# Reshaping a minibinder for an archaeal protein tyrosine phosphatase

Our target was a protein tyrosine phosphatase from Archaea: MFSTQSLMKKRVLFVCVHNSARSQMAEALLRALKGDNYEAYSAGIEPTEVDPNAVSAMAEIGIDISEQRSKGLDSMRDIHFDTIVTLCDAADSCPYIPGVHMHRAFPDPAGGGINAFRRVRDDIKRWIEDTF

We started from this minibinder: SINIGNIPEEDRNSKITIEDVSEKTAEKSAEDSIAFARKYVKHGYKVTLEFDVKESENFSKSKFIERLKERLRKELGVKVKRKGDELLVKLKNQ

Co-folded model of the target and the binder:
């Protein structure tokens, strides 16, 4: 192996409560927009399922997340992350994460219909473009 | 890392960057900061709060930080020290 390019990728974990929408969209957006420099992951405190509206909203911009899965923080315990970002709207609902992390709140789109998912998708996309 | 059990006691110091602090989000950002500080000091950690602030004609980063420092002391009964643009928060007996 002569190349070390893949060894320079930063690993980023996005965390929300259910890993059903915000963190799933952030994972896919970072991978799509910045995948040459980042490896993207996501997890939740209380994992459920990827929200169909998140799948639909992402598909509208050409990103297929239909095979992504909701998963718990415990599934990530053996992975070293360079950056962990909590996306929970209220910090009280966020997990305790020792060490260094970033908190960037986004509204929970659940129950707001597809337009709520579109707004959060676009806000996350803009934030990723500006931050990473 | 997400591994609590392997942090030495002298390294039990977490750092949280609160993103998107502006005039429009100031109260929410302060509330989030207090909630994080409460959560971390309850686990025995010292926490450093750092802020990504968008200043404006009517919104000063320094004023936001000073007011938050006073709120943290009042609401949580904790020791708070400002170092530049960061707030170091810990239980009084640490």
């Amino acid at each position: 192996m002569f190349s070390t390019q893949s060894l320079m990728k930063k690993r980023v974990l996005f965390v929300c409560v259910h890993n059903s929408a915000r963190s799933q969209m952030a994972e896919a957006l970072l991978r799509a927009l910045k995948g040459d420099n980042y490896e993207a992951y996501s997890a939740g405190i209380e994992p459920t399922e990827v929200d169909p509206n998140a799948v639909s909203a992402m598909a509208e911009i050409g990103i297929d997340i239909s095979e992504q899965r909701s998963k718990g923080l415990d599934s990530m315990r053996d992975i070293h992350f360079d950056t962990i970002v909590t996306l929970c709207d209220a910090a009280d609902s966020c997990p305790y994460i020792p060490g260094v992390h970033m908190h960037r709140a986004f509204p929970d789109p659940a129950g707001g219909g597809i337009n709520a998912f579109r707004r959060v998708r676009d806000d996350i996309k803009r934030w990723i473009e500006d931050t990473f | 890392s997400i591994n609590i059990g392997n942090i030495p006691e002298e390294d039990r110091n977490s750092k949280i960057t609160i993103e998107d602090v502006s005039e429009k989000t100031a109260e929410k950002s302060a509330e989030d900061s207090i909630a994080f500080a409460r959560k971390y000091v309850k686990h025995g950690y010292k926490v450093t709060l750092e802020f990504d602030v968008k200043e404006s004609e009517n919104f000063s980063k320094s004023k936001f930080i000073e007011r938050l420092k006073e709120r943290l002391r009042k609401e949580l009964g904790v020791k708070v020290k400002r170092k530049g643009d960061e707030l170091l928060v810990k239980l009084k007996n640490q």

Every structure and every effect on binding here was a computer prediction, not a measurement.

## Candidate 1

Should we swap lysine 15 to methionine, isoleucine 16 to lysine and aspartate 20 to leucine, the prediction ran, the target would be held far more weakly. The binder's Lys15 had made backbone hydrogen bonds with target Gly99 and His101, its Ile16 had rested against that histidine, and its Asp20 had formed a salt bridge with target Arg104. The variant could not be placed reliably, and we could not single out a culprit. The starting design remained the running best.

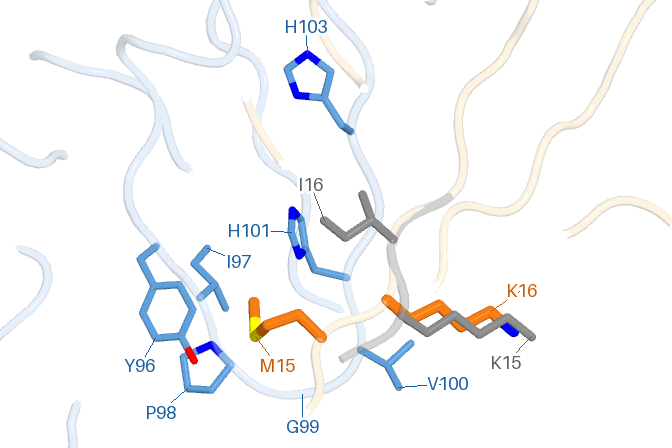
Lysine 15 to methionine and isoleucine 16 to lysine, overlaid on the earlier pose, with old side chains gray, new ones orange and target residues, including Gly99, Val100 and His101, blue. Only one of the repeated predictions is pictured each time, with dashes for its possible hydrogen bonds; the text goes by what most predictions agree on, which may be fewer bonds.

## Candidate 2

With serine 1 to asparagine, isoleucine 18 to alanine and phenylalanine 36 to leucine, the binder's predicted hold loosened sharply. Its Phe36 had sat against target Ala91, Cys94 and His103, while its Ser1 and Ile18 had only grazed target His80 and His103, respectively. Shrinking two hydrophobic side chains may have removed support, but no trustworthy arrangement emerged to tell us. We kept the starting design.

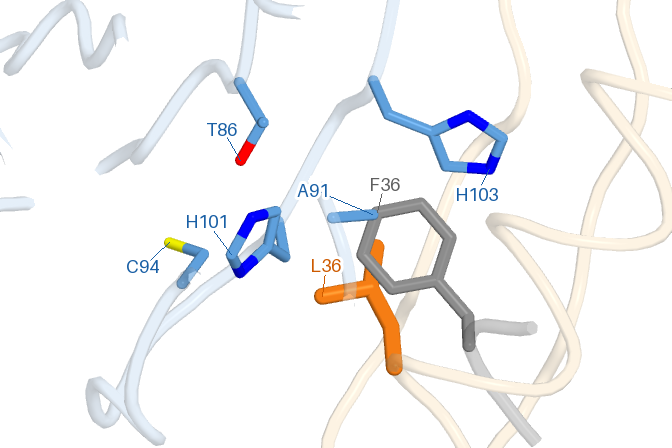
Phenylalanine 36 to leucine, with target Ala91, Cys94 and His103.

## Candidate 3

In terms of predicted binding, swapping glutamate 19 to methionine, serine 22 to threonine and phenylalanine 36 to leucine was an improvement over the running best. Binder Met19 kept the glutamate's contacts with target Met102, His103 and Arg104, including the backbone hydrogen bond to His103. Perhaps a nonpolar side chain suited the neighboring methionine better, though the contacts did not settle which swap helped. Binder Leu36 lay against target Ala90 and His103, and position 22 stayed off the interface. All three swaps went forward.

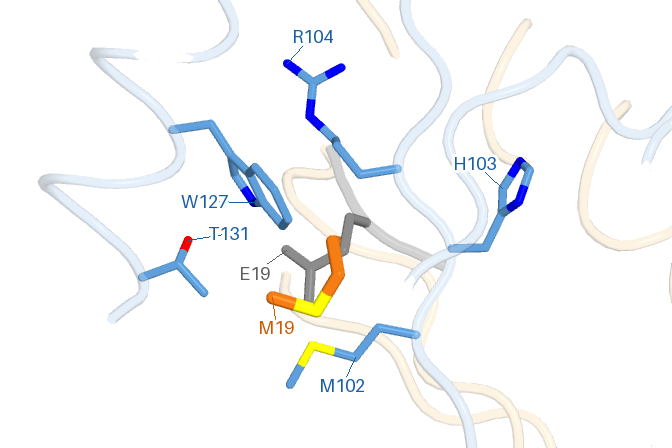
Glutamate 19 to methionine, with target Met102, Arg104 and Trp127.

## Candidate 4

We tried tyrosine 45 to serine, and binding rose, per the model. In this binder loop, both side chains touched target Tyr96 and hydrogen-bonded to it. A small hydroxyl group apparently did the job without the ring, but the contacts did not explain the gain. Ser45 joined the running best.

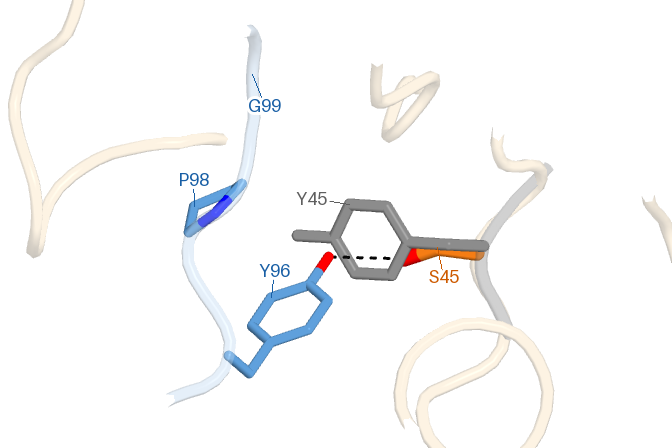
Tyrosine 45 to serine, with target Tyr96, Pro98 and Gly99.

## Candidate 5

Were isoleucine 18 to serine adopted, the target was expected to be held far more weakly. Notice that either residue only brushed target His103, although the binder's neighboring Met19 lost its packing against that histidine. Isoleucine is hydrophobic and favors strands, so it may have braced the binder's own strand in a way serine could not. Ile18 stayed.

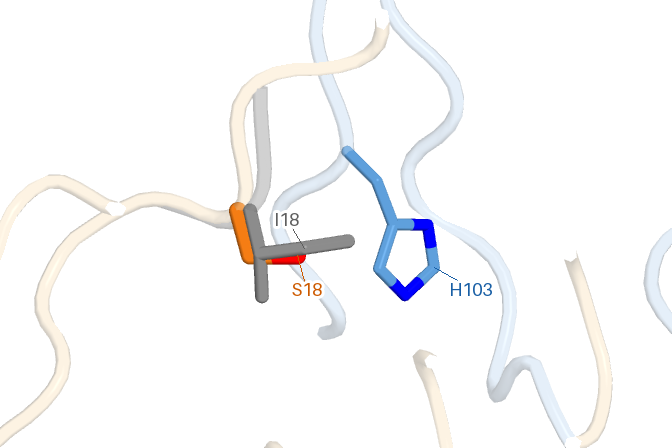
Isoleucine 18 to serine, with target His103.

## Candidate 6

With leucine 36 to phenylalanine and lysine 39 to isoleucine, the modelled hold was essentially unchanged. On the binder's helix, the restored ring added contact with target Cys94. Ile39, lacking lysine's amino group, lost hydrogen bonds to the backbone of target Asp92 and Cys94, left Tyr96 and simply leaned on Asp92. A gain and a loss may have cancelled. Neither swap was kept.

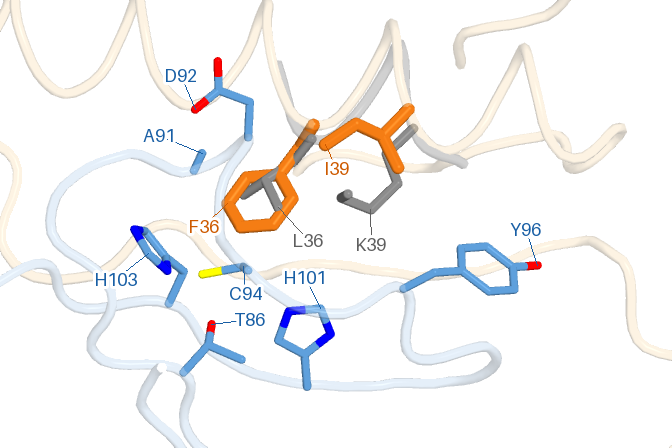
Leucine 36 to phenylalanine and lysine 39 to isoleucine, with target Asp92, Cys94, Tyr96 and His103.

## Candidate 7

For computed binding, swapping aspartate 20 to tyrosine, alanine 35 to asparagine and histidine 43 to isoleucine was a long step backward. Binder Tyr20 still touched target Arg104 but had no charge for the salt bridge. Binder Asn35 met target Ala91, and Ile43 stayed against target Tyr96, while binder Ser45 lost its hydrogen bond there. The missing charge pair was a plausible cause, though not an isolated one. The running best stood.

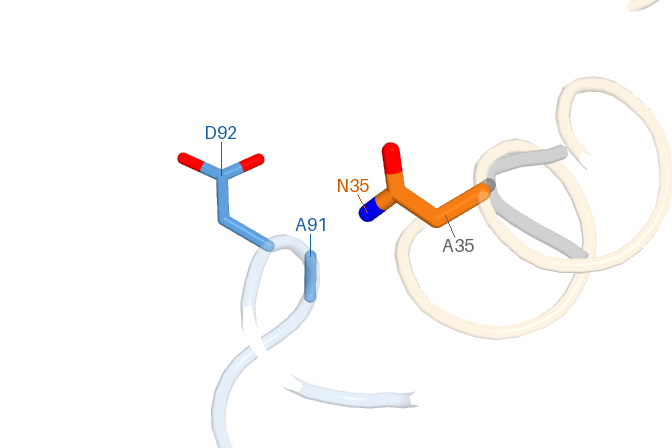
Alanine 35 to asparagine, with target Ala91 and Asp92.

## Candidate 8

Should we adopt serine 1 to alanine, isoleucine 4 to methionine and glycine 5 to alanine, the model said, the target would be held about equally tightly. The binder's opening loop gave up Ser1's hydrogen bond to target His80 and Ile4's packing against target Ile84, leaving only glancing contacts at the swapped positions. Those interactions seemed dispensable, but we carried nothing forward.

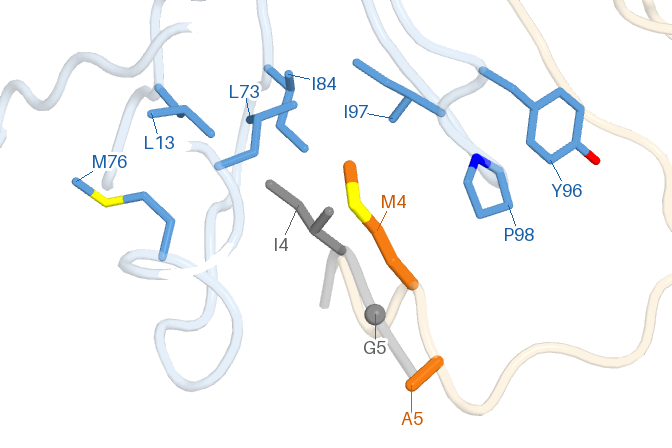
Isoleucine 4 to methionine and glycine 5 to alanine, with target Leu73, Ile84 and Pro98.

## Candidate 9

With isoleucine 4 to alanine and glycine 44 to glutamate, the predicted hold tightened. Binder residue 4 left target Ile84 and settled against Gly99 and Val100. On the binder's helix, Glu44 reached target Tyr96, which the glycine had not, packing against it and forming a hydrogen bond as binder Ser45 lost its own. A carboxylate makes a good partner for a tyrosine hydroxyl, but either swap could have supplied the gain. Both entered the running best.

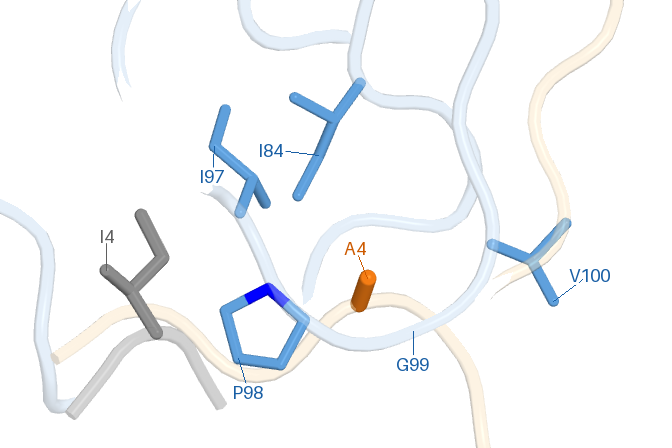
Isoleucine 4 to alanine, the old binder overlaid on the new pose, with target Ile84, Gly99 and Val100.

## Candidate 10

We tried serine 14 to lysine, lysine 28 to proline and leucine 36 to glutamine, and modelled binding dropped steeply. Binder Ser14 had hydrogen-bonded to the backbone of target Gly99, Lys28 had paired with target Asp89, and Leu36 had nestled against target Ala90 and His103. The new complex was too uncertain to read. Proline removed a charge and may also have disturbed the helix, while glutamine made a hydrophobic position polar. We discarded all three.

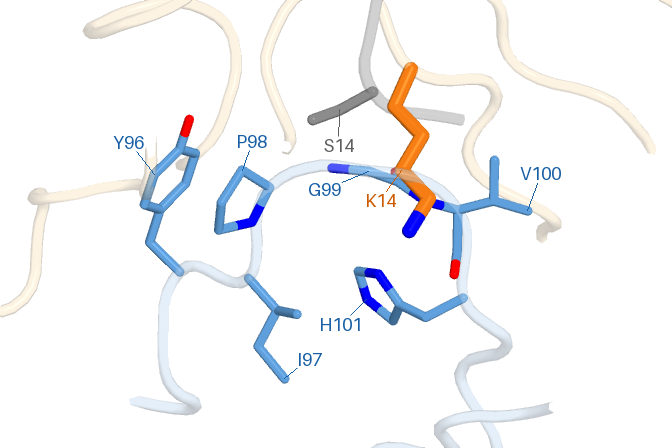
Serine 14 to lysine, overlaid on the earlier pose, with target Pro98, Gly99 and Val100.

## Candidate 11

In terms of expected binding, swapping isoleucine 2 to leucine and isoleucine 7 to leucine was neither a clear gain nor a loss. Binder Leu2 kept target Leu73 and added Leu13 and Met76, while position 7 lost its faint touch on target Val100. So extra hydrophobic contact from this loop bought nothing evident, and both isoleucines stayed.

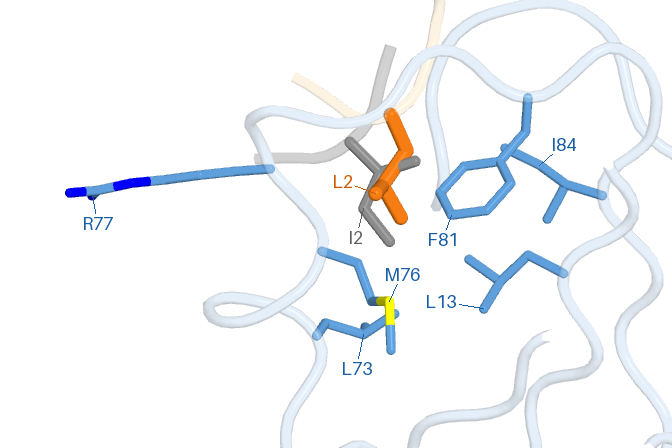
Isoleucine 2 to leucine, with target Leu13, Leu73 and Met76.

## Candidate 12

Were we to take arginine 12 to glutamine, threonine 17 to methionine and isoleucine 18 to tyrosine, the target was predicted to be held far more weakly. Binder position 12 made no lasting contact either way. Tyr18 pressed against target His103, but Met17 lost threonine's contact with target Met102. The binder shifted and, despite new contacts from its helix, lost Lys15's backbone bonds and Ile16's contact with target His101. Bulkier side chains may have pried the strands apart. We kept none of these.

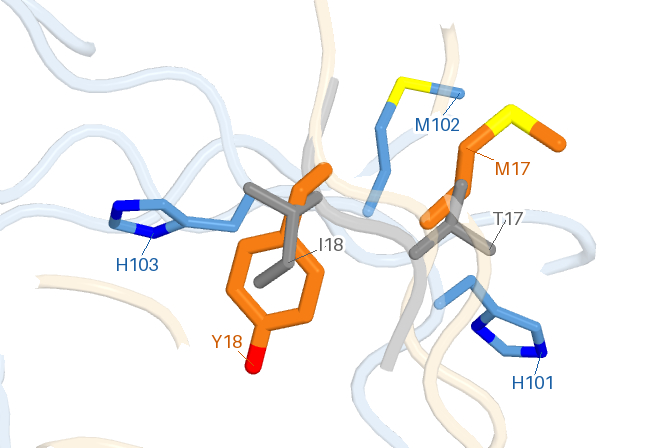
Threonine 17 to methionine and isoleucine 18 to tyrosine, with target His101, Met102 and His103.

## Candidate 13

With alanine 4 to tryptophan, threonine 17 to valine and leucine 36 to lysine, the computed hold loosened. Binder Trp4 spread across a largely hydrophobic target patch including Leu13, Leu73 and Ile84, and Lys36 hydrogen-bonded to target Thr86. But Val17 lost target Met102, and the binder moved, breaking the bonds from its Ser14 and Lys15 to the target backbone. The new contacts apparently could not repay that loss, so the running best stood.

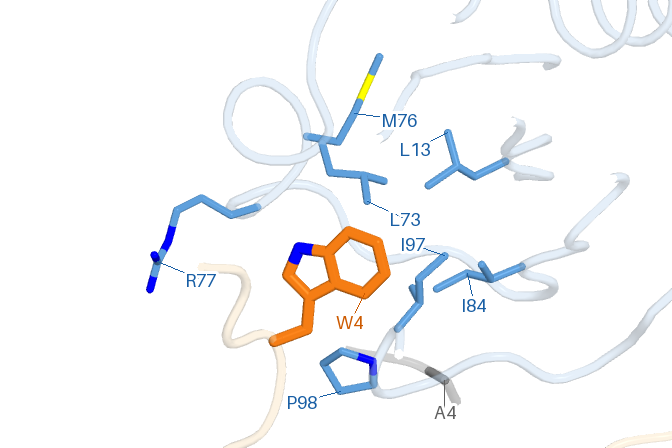
Alanine 4 to tryptophan, the old binder overlaid on the new pose, with target Leu13, Leu73 and Ile84.

## Candidate 14

As for predicted binding, swapping lysine 15 to leucine, threonine 17 to isoleucine and lysine 39 to asparagine was a large step backward. The binder shifted, and its positions 15 and 17 traded their backbone hydrogen bonds for mere packing along the target strand. Its shorter Asn39 only skimmed target Cys94 and Tyr96. Here again, I would infer that hydrophobic contact was no substitute for strand pairing. Nothing went forward.

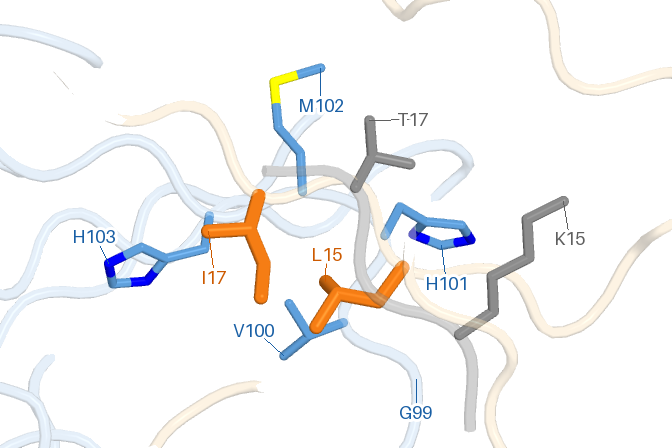
Lysine 15 to leucine and threonine 17 to isoleucine, with target Gly99 through His103.

## Candidate 15

We tried lysine 15 to aspartate and methionine 19 to histidine, and binding fell sharply, per the model. Both binder positions had made backbone bonds to the target, and the variant found no dependable placement. Aspartate is a poor strand former, and histidine may have fitted less well beside target Met102, but those remained guesses. Lys15 and Met19 stayed.

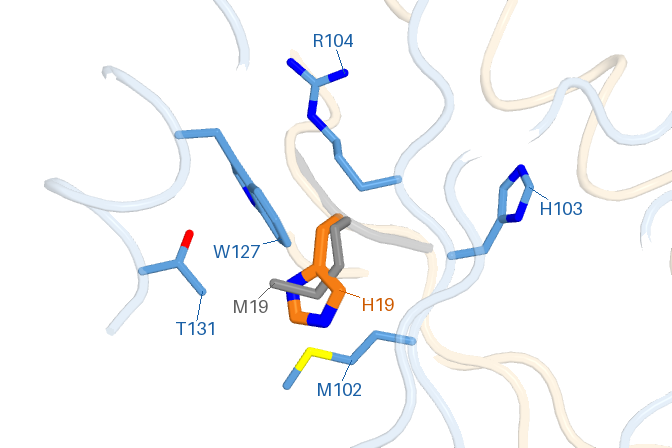
Methionine 19 to histidine, overlaid on the earlier pose, with target Met102, His103 and Arg104.

## Candidate 16

Should we swap isoleucine 2 to lysine, isoleucine 7 to glutamate and arginine 12 to leucine, the forecast was that the target would be held about as tightly. None of the new loop residues engaged the target steadily. Contact with target Leu73 vanished, as did the binder helix's packing against target Ala90, seemingly at little cost. We left the running best alone.

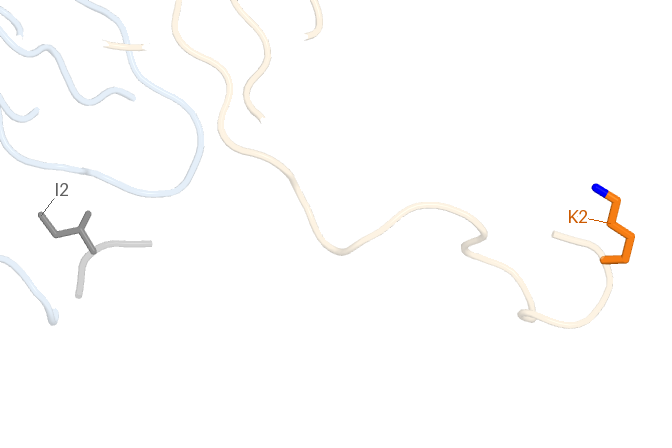
Isoleucine 2 to lysine, the old binder overlaid on the new pose, with no target residue near enough to draw.

## What this target wanted

The overall best was candidate 9, predicted to bind far better than the start, with a confidently modelled interface: SINAGNIPEEDRNSKITIMDVTEKTAEKSAEDSIALARKYVKHESKVTLEFDVKESENFSKSKFIERLKERLRKELGVKVKRKGDELLVKLKNQ

It carried isoleucine 4 to alanine, glutamate 19 to methionine, serine 22 to threonine, phenylalanine 36 to leucine, glycine 44 to glutamate and tyrosine 45 to serine. Only the last was tested alone.

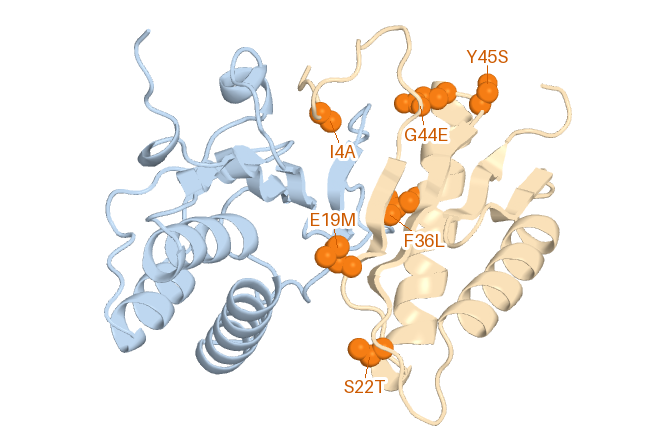
The final complex, with the target pale blue, the binder pale orange and side chains that differ from the start as orange spheres.

So what should you take away? Above all, the predictions favored a binder strand paired with the backbone of target Gly99, His101 and His103. That strand did best with Lys15, a compact Thr17 and hydrophobic Ile16, Ile18 and Met19. Ile18 mattered even though it hardly met the target. The favored designs also kept opposite charges together, with binder Asp20 at target Arg104 and binder Lys28 at target Asp89.

On the binder's helix, the predictions favored leucine or phenylalanine at 36, against target His103. Around target Tyr96, the best design placed side chains able both to pack and to hydrogen-bond, namely Lys39, Tyr40, His43 and Glu44, with a small serine following at 45.

They disfavored serine at binder position 18 and, with the caution that these swaps came in groups, replacing Lys15 or Thr17, removing either salt bridge, putting proline in the helix or making position 36 polar. The opening loop tolerated a good deal, but added hydrophobic contact never rescued predicted binding once the strand pairing began to open.